Designing a minibinder for ribosome-binding factor A

The target is ribosome-binding factor A from an unclassified Spirochaetota bacterium.

Target sequence: MDYRTQKLEELIKEKLSLLLVKGLKDPRLLDSFITILDVKLARDGRSAKVIISVIGSEKEKSDAIRGFESARGFIQMKIGKELRVKYIPHLYFQLDDETEDRVRLVHRLIELERGEE

Starting binder sequence: SDEMVKYSRRTLRKGLVEVMDELEKSDVEKMSDEELLAIGIKYFMEVVKKVIEEFAKNPGVSDEQLEEMLEYVYEYFSINFAIIVKHNRRN

A model of the two together, with the target as the first chain:
């Protein structure tokens, strides 16, 4: 639970979330309600697990993962430039398997990201 | 997937881009929470209006389906608006 590790995880989550709003062009990512729930760096810092939620059918969930995987190189380049890091971790995209209910998912996001607004 | 869902998602994303563009031009550090909320409400209501108008063109859509879509629009907009504000306060 290194402070530097947590800060990098938070920055990757933030930058990826912003890129989803503006900067990605794959229809599989643009046409779905996608939220970045969490980013977990590996111990060696060489990879990161990105936990996502997709509201939709199983096909839409699968398509979103494929869209992220297709855009991985672009995402890593954009985030690396913004964070000014020499080694951006390799991003692995996974669906959240703990929550199948849209209500529970949104509630978790509100609890984790609650701020003024 | 449903064309109504796709329309709503794209309309929502466009509204968030407009928020993003406006806050990038603003001095967010000097803005009150009330001023920021007013901006969020303005763009959110524009999205809601467009979604409602598009759903009204489709006679097969129930009030329950529209209400569910507006809940998704509200929740997704709120989360991403908070992220955009946080980003602009830091930079």
């Amino acid at each position: 639970m290194d402070y530097r590790t947590q800060k990098l995880e938070e920055l990757i989550k933030e930058k990826l979330s912003l890129l989803l709003v503006k900067g990605l062009k794959d229809p599989r990512l643009l046409d779905s309600f996608i939220t970045i729930l969490d980013v977990k760096l590996a111990r060696d810092g060489r990879s990161a697990k990105v936990i996502i939620s997709v509201i939709g059918s199983e096909k839409e969930k699968s398509d979103a993962i494929r869209g992220f995987e297709s855009a991985r190189g672009f995402i890593q380049m954009k985030i690396g430039k913004e964070l000014r890091v020499k080694y951006i971790p390799h991003l692995y995209f996974q669906l959240d398997d703990e929550t199948e209910d849209r209500v529970r998912l949104v509630h978790r996001l509100i609890e984790l990201e609650r701020g003024e607004e | 997937s449903d064309e109504m869902v796709k329309y709503s998602r794209r309309t929502l994303r466009k509204g968030l881009v407009e928020v993003m563009d406006e806050l990038e031009k603003s001095d967010v550090e000097k803005m009150s929470d009330e001023e920021l909320l007013a901006i969020g409400i303005k763009y959110f209501m524009e999205v809601v209006k467009k979604v409602i108008e598009e759903f009204a063109k489709n006679p097969g859509v129930s009030d329950e389906q529209l209400e569910e879509m507006l809940e998704y629009v509200y929740e997704y907009f709120s989360i991403n608006f908070a992220i955009i504000v946080k980003h602009n306060r830091r930079n």

However plausible they seem, all structures and binding effects described here are computed, not measured.

Each step mutates the template, meaning the best design so far. Binder M20, in helix 1, rests against target V21 and K22, so what does M20E do? Predicted binding is much weaker, and no reliable pose emerges. Glutamate could in principle pair with the lysine, but putting a charge against valine probably costs more than that pairing returns.

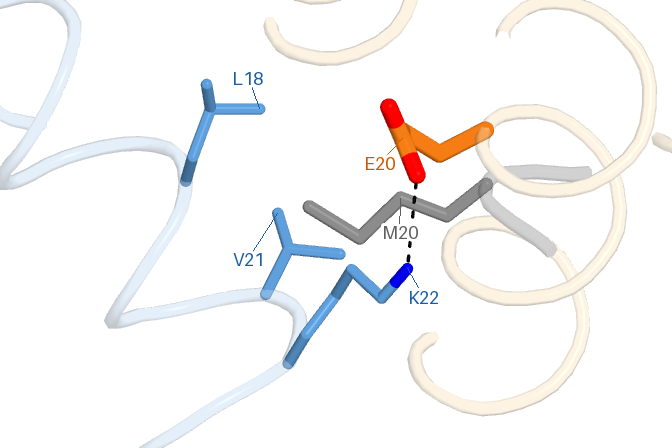
M20E near target L18, V21 and K22, with the old side chain gray, the new one orange and target residues blue. Dashes in these pictures mark polar contacts in a single prediction; the description keeps to bonds found in a majority of the models.

Binder R13, also in helix 1, lies against target L30. How does R13M fare? It underperforms badly in silico, with no dependable placement on the target. Methionine is long and suits a leucine neighbor, so the result suggests that arginine's polar tip matters too.

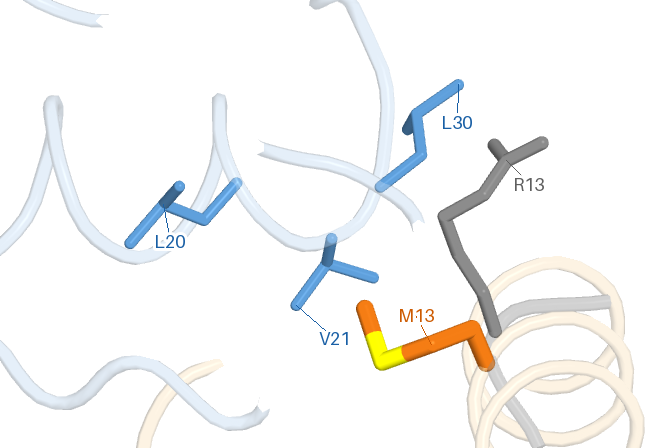
R13M with target L20, V21 and L30.

What about S1N, at the binder's N-terminus, where serine has no lasting contact with the target? Predicted binding is unchanged. Asparagine makes no lasting contact either, and small gains elsewhere, such as binder Y76 touching target I55, bring no net benefit. The template keeps S1.

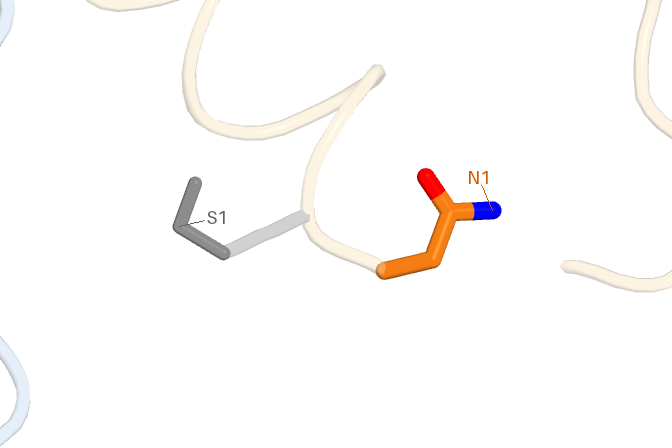
S1N, with the old binder laid onto the new pose and no target residue close enough to draw.

In binder helix 3, N80 touches target V21. What follows from N80Y? Predicted binding is much stronger, and this design becomes the template. Tyrosine packs against target S17 and V21 and hydrogen-bonds to the backbone of target I34, while binder Y76 gains contacts with target I55 and the F33 backbone. The ring probably covers the target helix better than asparagine can, while its hydroxyl reaches the neighboring strand.

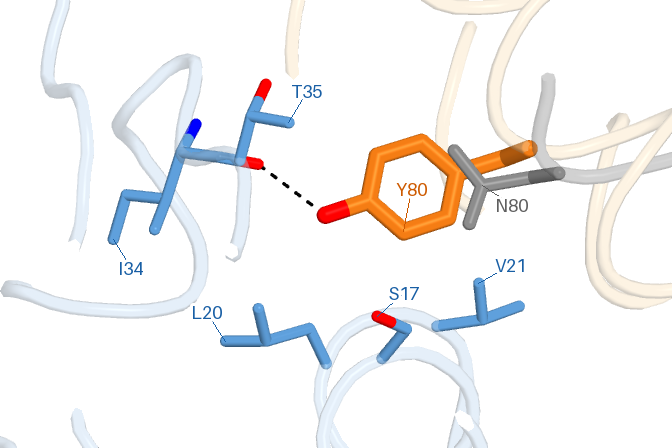
N80Y with target S17, L20, V21, I34 and T35.

With binder Y80 now bridging that helix and strand, what does Y80R do? The mutation is computed to be strongly unfavorable, and the pose becomes uncertain. Arginine has length and hydrogen-bond donors, but it likely brings charge into a spot better filled by a neutral ring. Y80 stays.

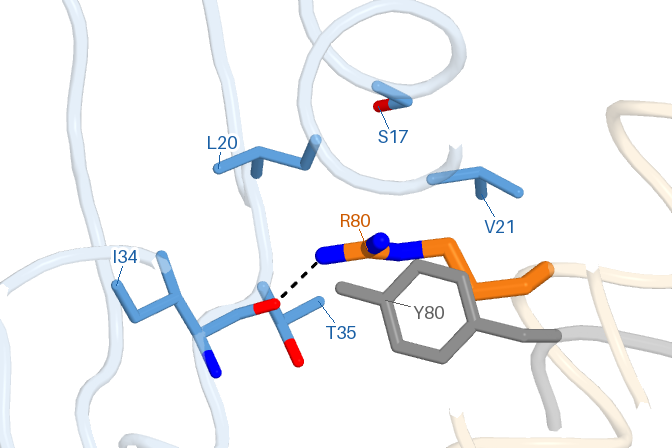
Y80R with target S17, L20, V21, I34 and T35.

Next door, binder I79 contacts target L109. Does I79M make a difference? Predicted binding stays about level, so isoleucine remains. Methionine settles against target T35 instead, apparently trading one modest contact for another.

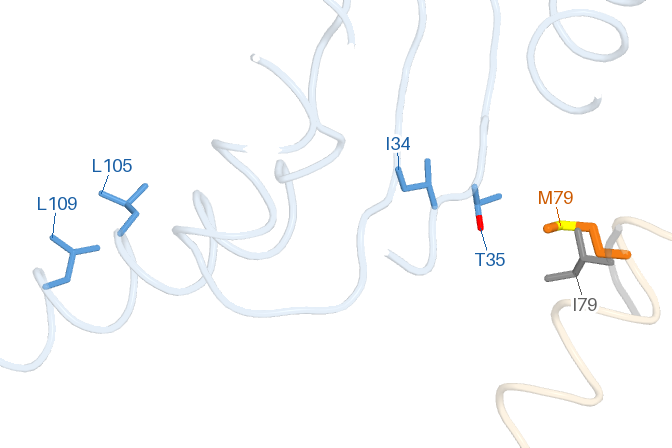
I79M with target I34, T35, L105 and L109.

Binder D21, in helix 1, forms a salt bridge with target K22. What is the effect of D21Y? The variant is a poorer predicted binder and is set aside. Tyrosine lies along target K22 and hydrogen-bonds to it, but the charge pairing is gone, and binder M20 loses touch with target L18. A neutral partner seems to serve this lysine less well than an acid.

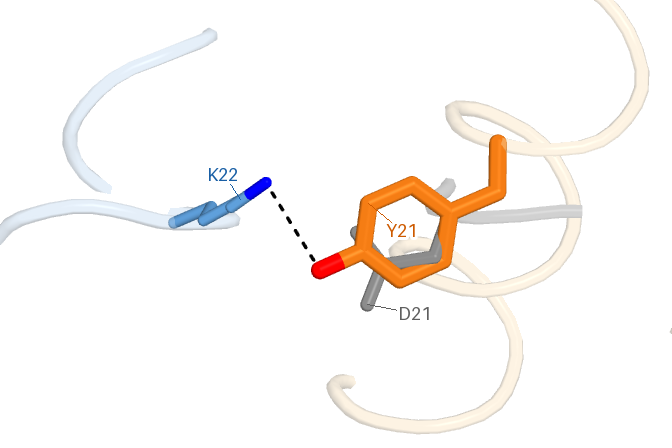
D21Y with target K22.

Binder L12, in helix 1, leans on F33 in a target loop. How does L12K turn out? Predicted binding is sharply reduced, with no trustworthy pose. A likely cause is the cost of burying a long, charged side chain between the binder helix and the phenylalanine ring. The template keeps L12.

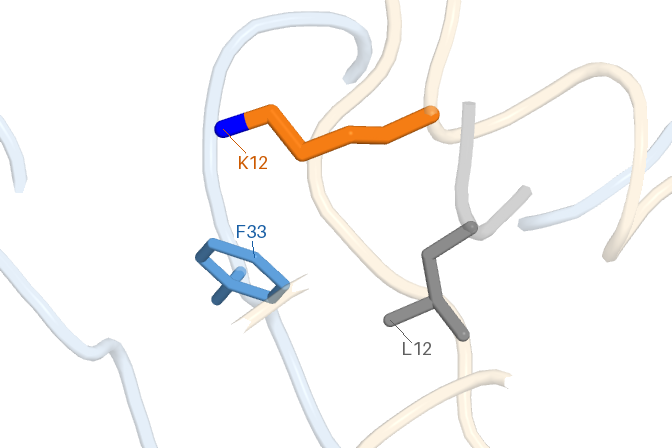
L12K with target F33.

In the current template, binder R13 touches target V21 and L30 and hydrogen-bonds to the V21 backbone. What happens with R13K? It underperforms the template by a wide margin in silico. Lysine still contacts target L30, but it leaves V21 and bonds to the backbone of target L20 and L29. Since neither methionine nor lysine substitutes, the site probably needs the reach and hydrogen-bond geometry of arginine's guanidinium group.

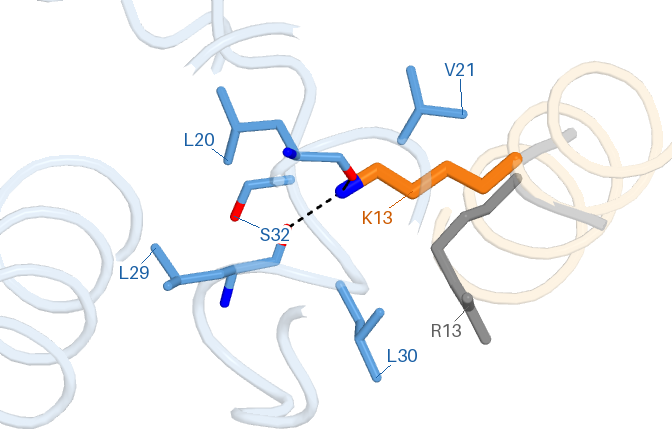
R13K with target L20, V21, L29, L30 and S32.

Returning to binder I79 and its contact with target L109, what does I79L bring? There is no real change in predicted binding. Leucine only grazes target T35, and binder R13 loses its hydrogen bond to target V21. Position 79 appears indifferent among these nonpolar side chains, and isoleucine stays.

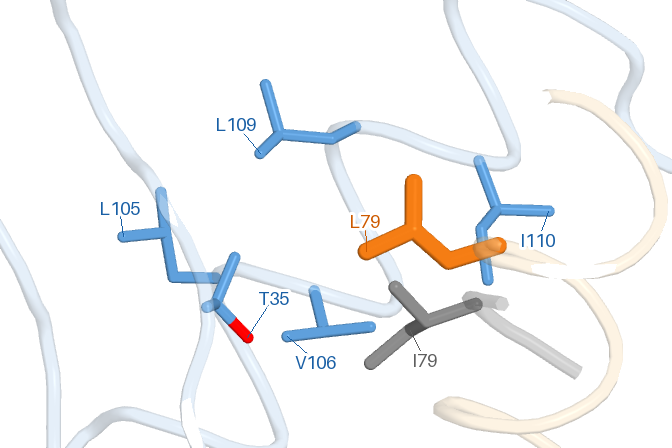
I79L with target T35, L105, V106, L109 and I110.

Binder L16, in helix 1, sits against target V21. How does L16K compare? It is a far poorer predicted binder, and its position on the target is unresolved. Valine offers an amine nothing to pair with, so the mutation probably spoils a hydrophobic contact. L16 is retained.

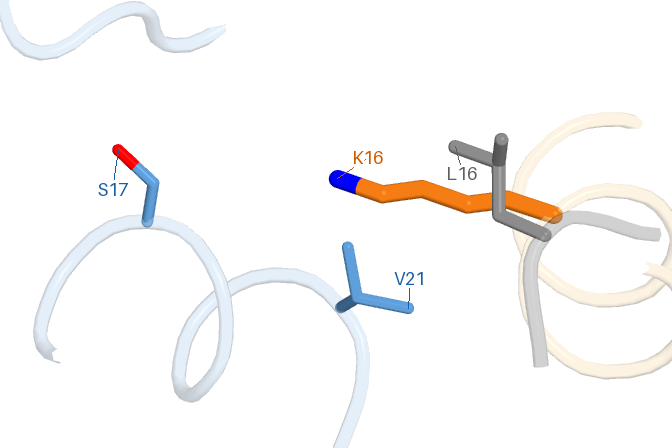
L16K with target S17 and V21, the variant laid onto the earlier design's pose.

Binder R9, in helix 1, lies across target D31, S32 and F33, hydrogen-bonds to the D31 backbone and forms a salt bridge with target E60. What comes of R9A? Predicted binding is improved, and A9 joins Y80 in the template. Alanine keeps the packing on the loop without the polar bonds. Binder S8 and V73 now reach target F33, although binder Y76 loses its hydrogen bond to that residue's backbone. The small side chain may let the loop nestle closer, outweighing the lost salt bridge.

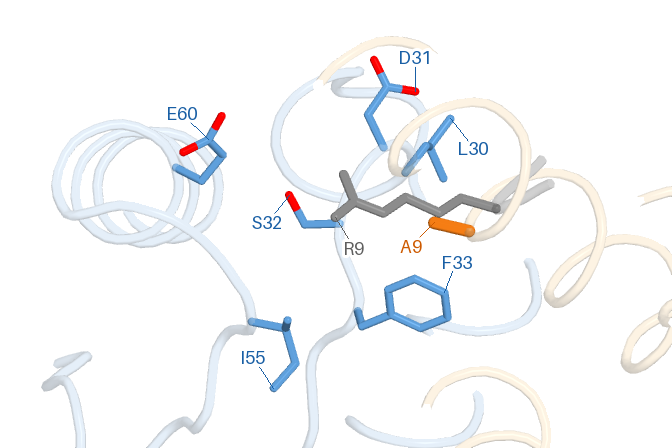
R9A with target L30, D31, S32, F33, I55 and E60.

Binder Y76, in helix 3, contacts target F33, I34 and I55. What does Y76K do? Predicted binding is essentially unchanged, and tyrosine stays. The pose shifts, with lysine lying against target F33 and hydrogen-bonding to target T35, while binder Y72 comes away from F33. The new polar bond may offset the lost packing.

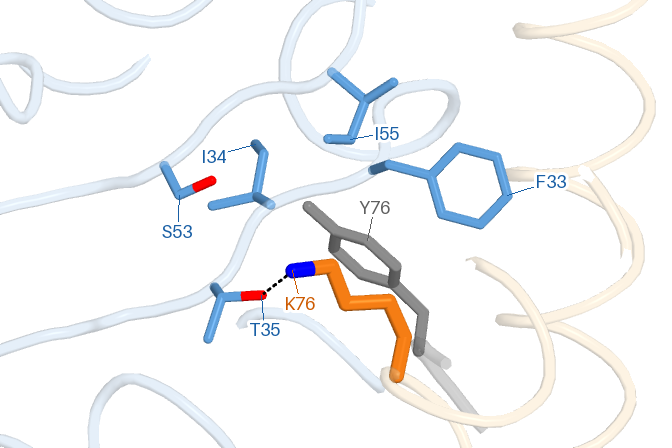
Y76K with target F33, I34, T35, S53 and I55.

Near the end of binder helix 3, H87 touches target L18. How much does H87S matter? The variant performs about as well as the template in silico and is not adopted. Serine merely brushes target E14 and L18, which suggests that the histidine contact contributes little.

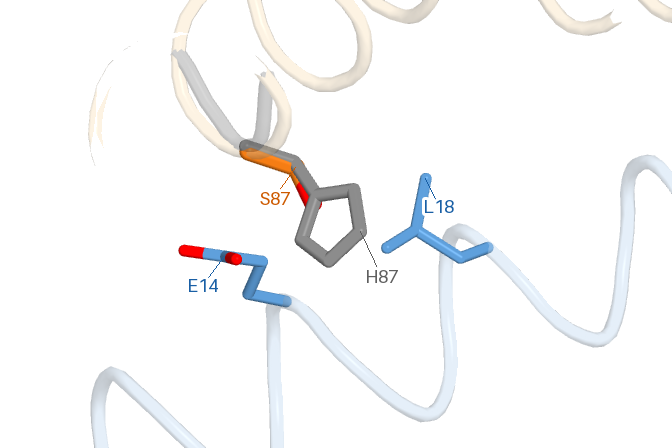
H87S with target E14 and L18, the old binder laid onto the new pose.

Binder E75, in helix 3, has only a glancing contact with target V106. What is the result of E75Q? The mutation is computed to be neutral, so E75 remains. Glutamine meets target H107 and binder I79 reaches target I110, but these peripheral contacts seem to add little.

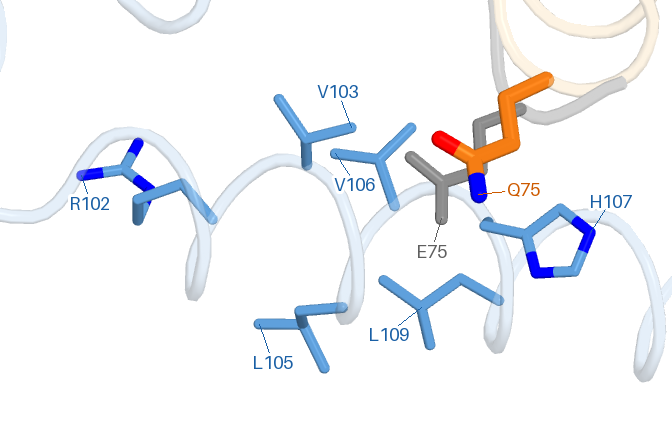
E75Q with target R102, V103, L105, V106, H107 and L109.

Back in helix 1, binder V17 rests on target V21 and K22. Where does V17Q lead? Predicted binding holds steady, and valine is kept. Glutamine preserves the packing and hydrogen-bonds to the target V21 backbone. Binder H87 also gains a hydrogen bond to target K15, while binder A9 loses contact with target D31. These changes may roughly cancel.

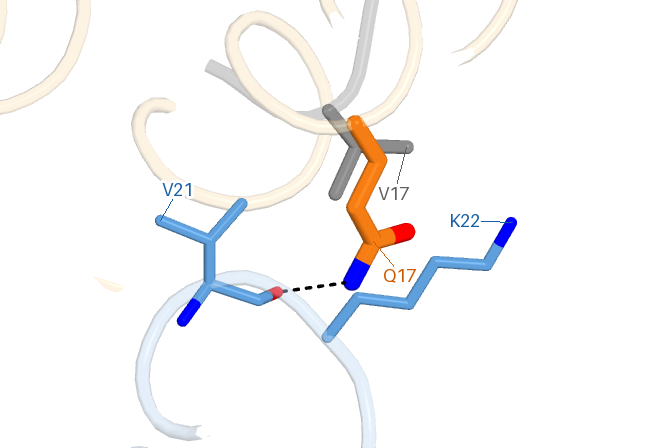
V17Q with target V21 and K22.

Binder L12 still packs against target F33, so what does L12A do? It outperforms the template in silico and is carried forward. Alanine has no steady target contact, and the pose shifts, bringing binder I79 onto target T35 and taking binder Y76 off target I34. The contacts alone do not explain the gain. Removing bulk may let the binder seat better around F33, which would also fit the poor result with lysine here.

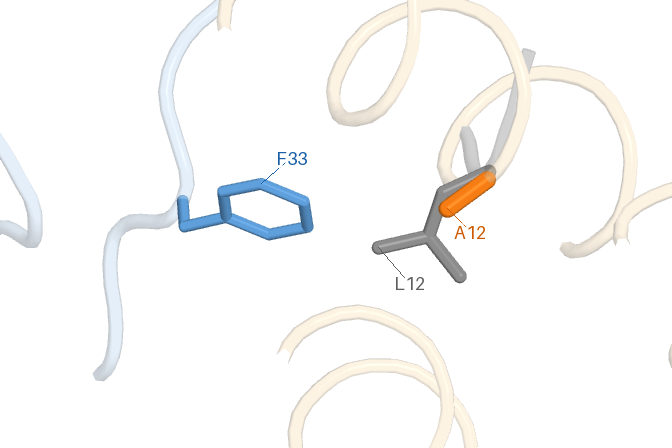
L12A with target F33.

In helix 3, binder Y72 touches target F33 and I55. How does Y72W perform? Predicted binding is about the same, so tyrosine stays. Tryptophan meets the same partners, and its larger ring apparently finds nothing more to use.

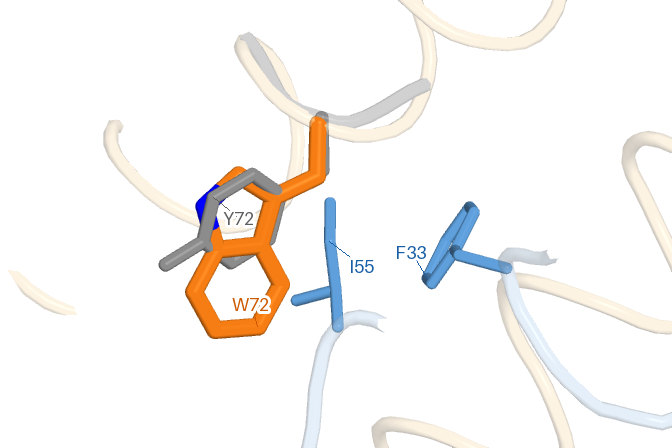
Y72W with target F33 and I55.

The best design overall combines N80Y, R9A and L12A. Its predicted binding is much stronger than that of the starting binder, and its interface is modelled with confidence.

Final binder sequence: SDEMVKYSARTARKGLVEVMDELEKSDVEKMSDEELLAIGIKYFMEVVKKVIEEFAKNPGVSDEQLEEMLEYVYEYFSIYFAIIVKHNRRN

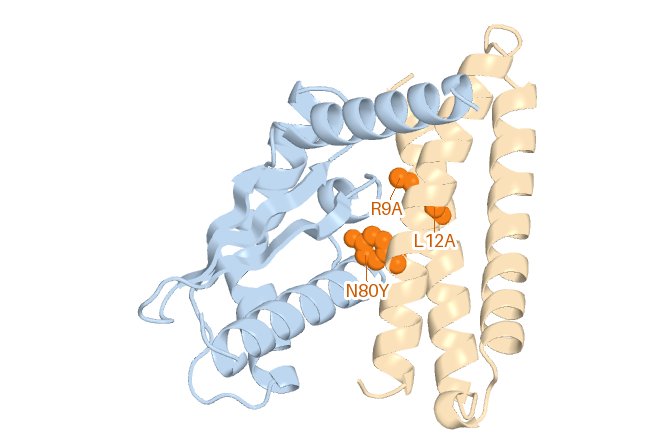
The final complex, with the target pale blue, the binder pale orange and side chains that differ from the start shown as orange spheres.

The predictions favor a binder that covers the hydrophobic patches around target V21 and F33. Near target V21, they favor nonpolar side chains at binder positions 16 and 20, and a tyrosine at 80 that also hydrogen-bonds to the target I34 backbone. Around target F33, they favor alanine at binder positions 9 and 12, probably leaving room for the ring to sit among binder V5, S8, M69, Y72, V73 and Y76.

Among polar contacts, the predictions favor arginine at binder position 13, bonding to the backbone of target V21 and L30, and an acid at binder position 21 facing target K22. Binder R10 also pairs with target D31, though it is untested. Binder positions 1, 17, 72, 75, 76, 79 and 87 tolerate the substitutions tried without benefiting from them. The mutations to avoid, by these predictions, are those that put charge at binder positions 12, 16, 20 or 80, replace R13 even with lysine, or give up the D21 salt bridge.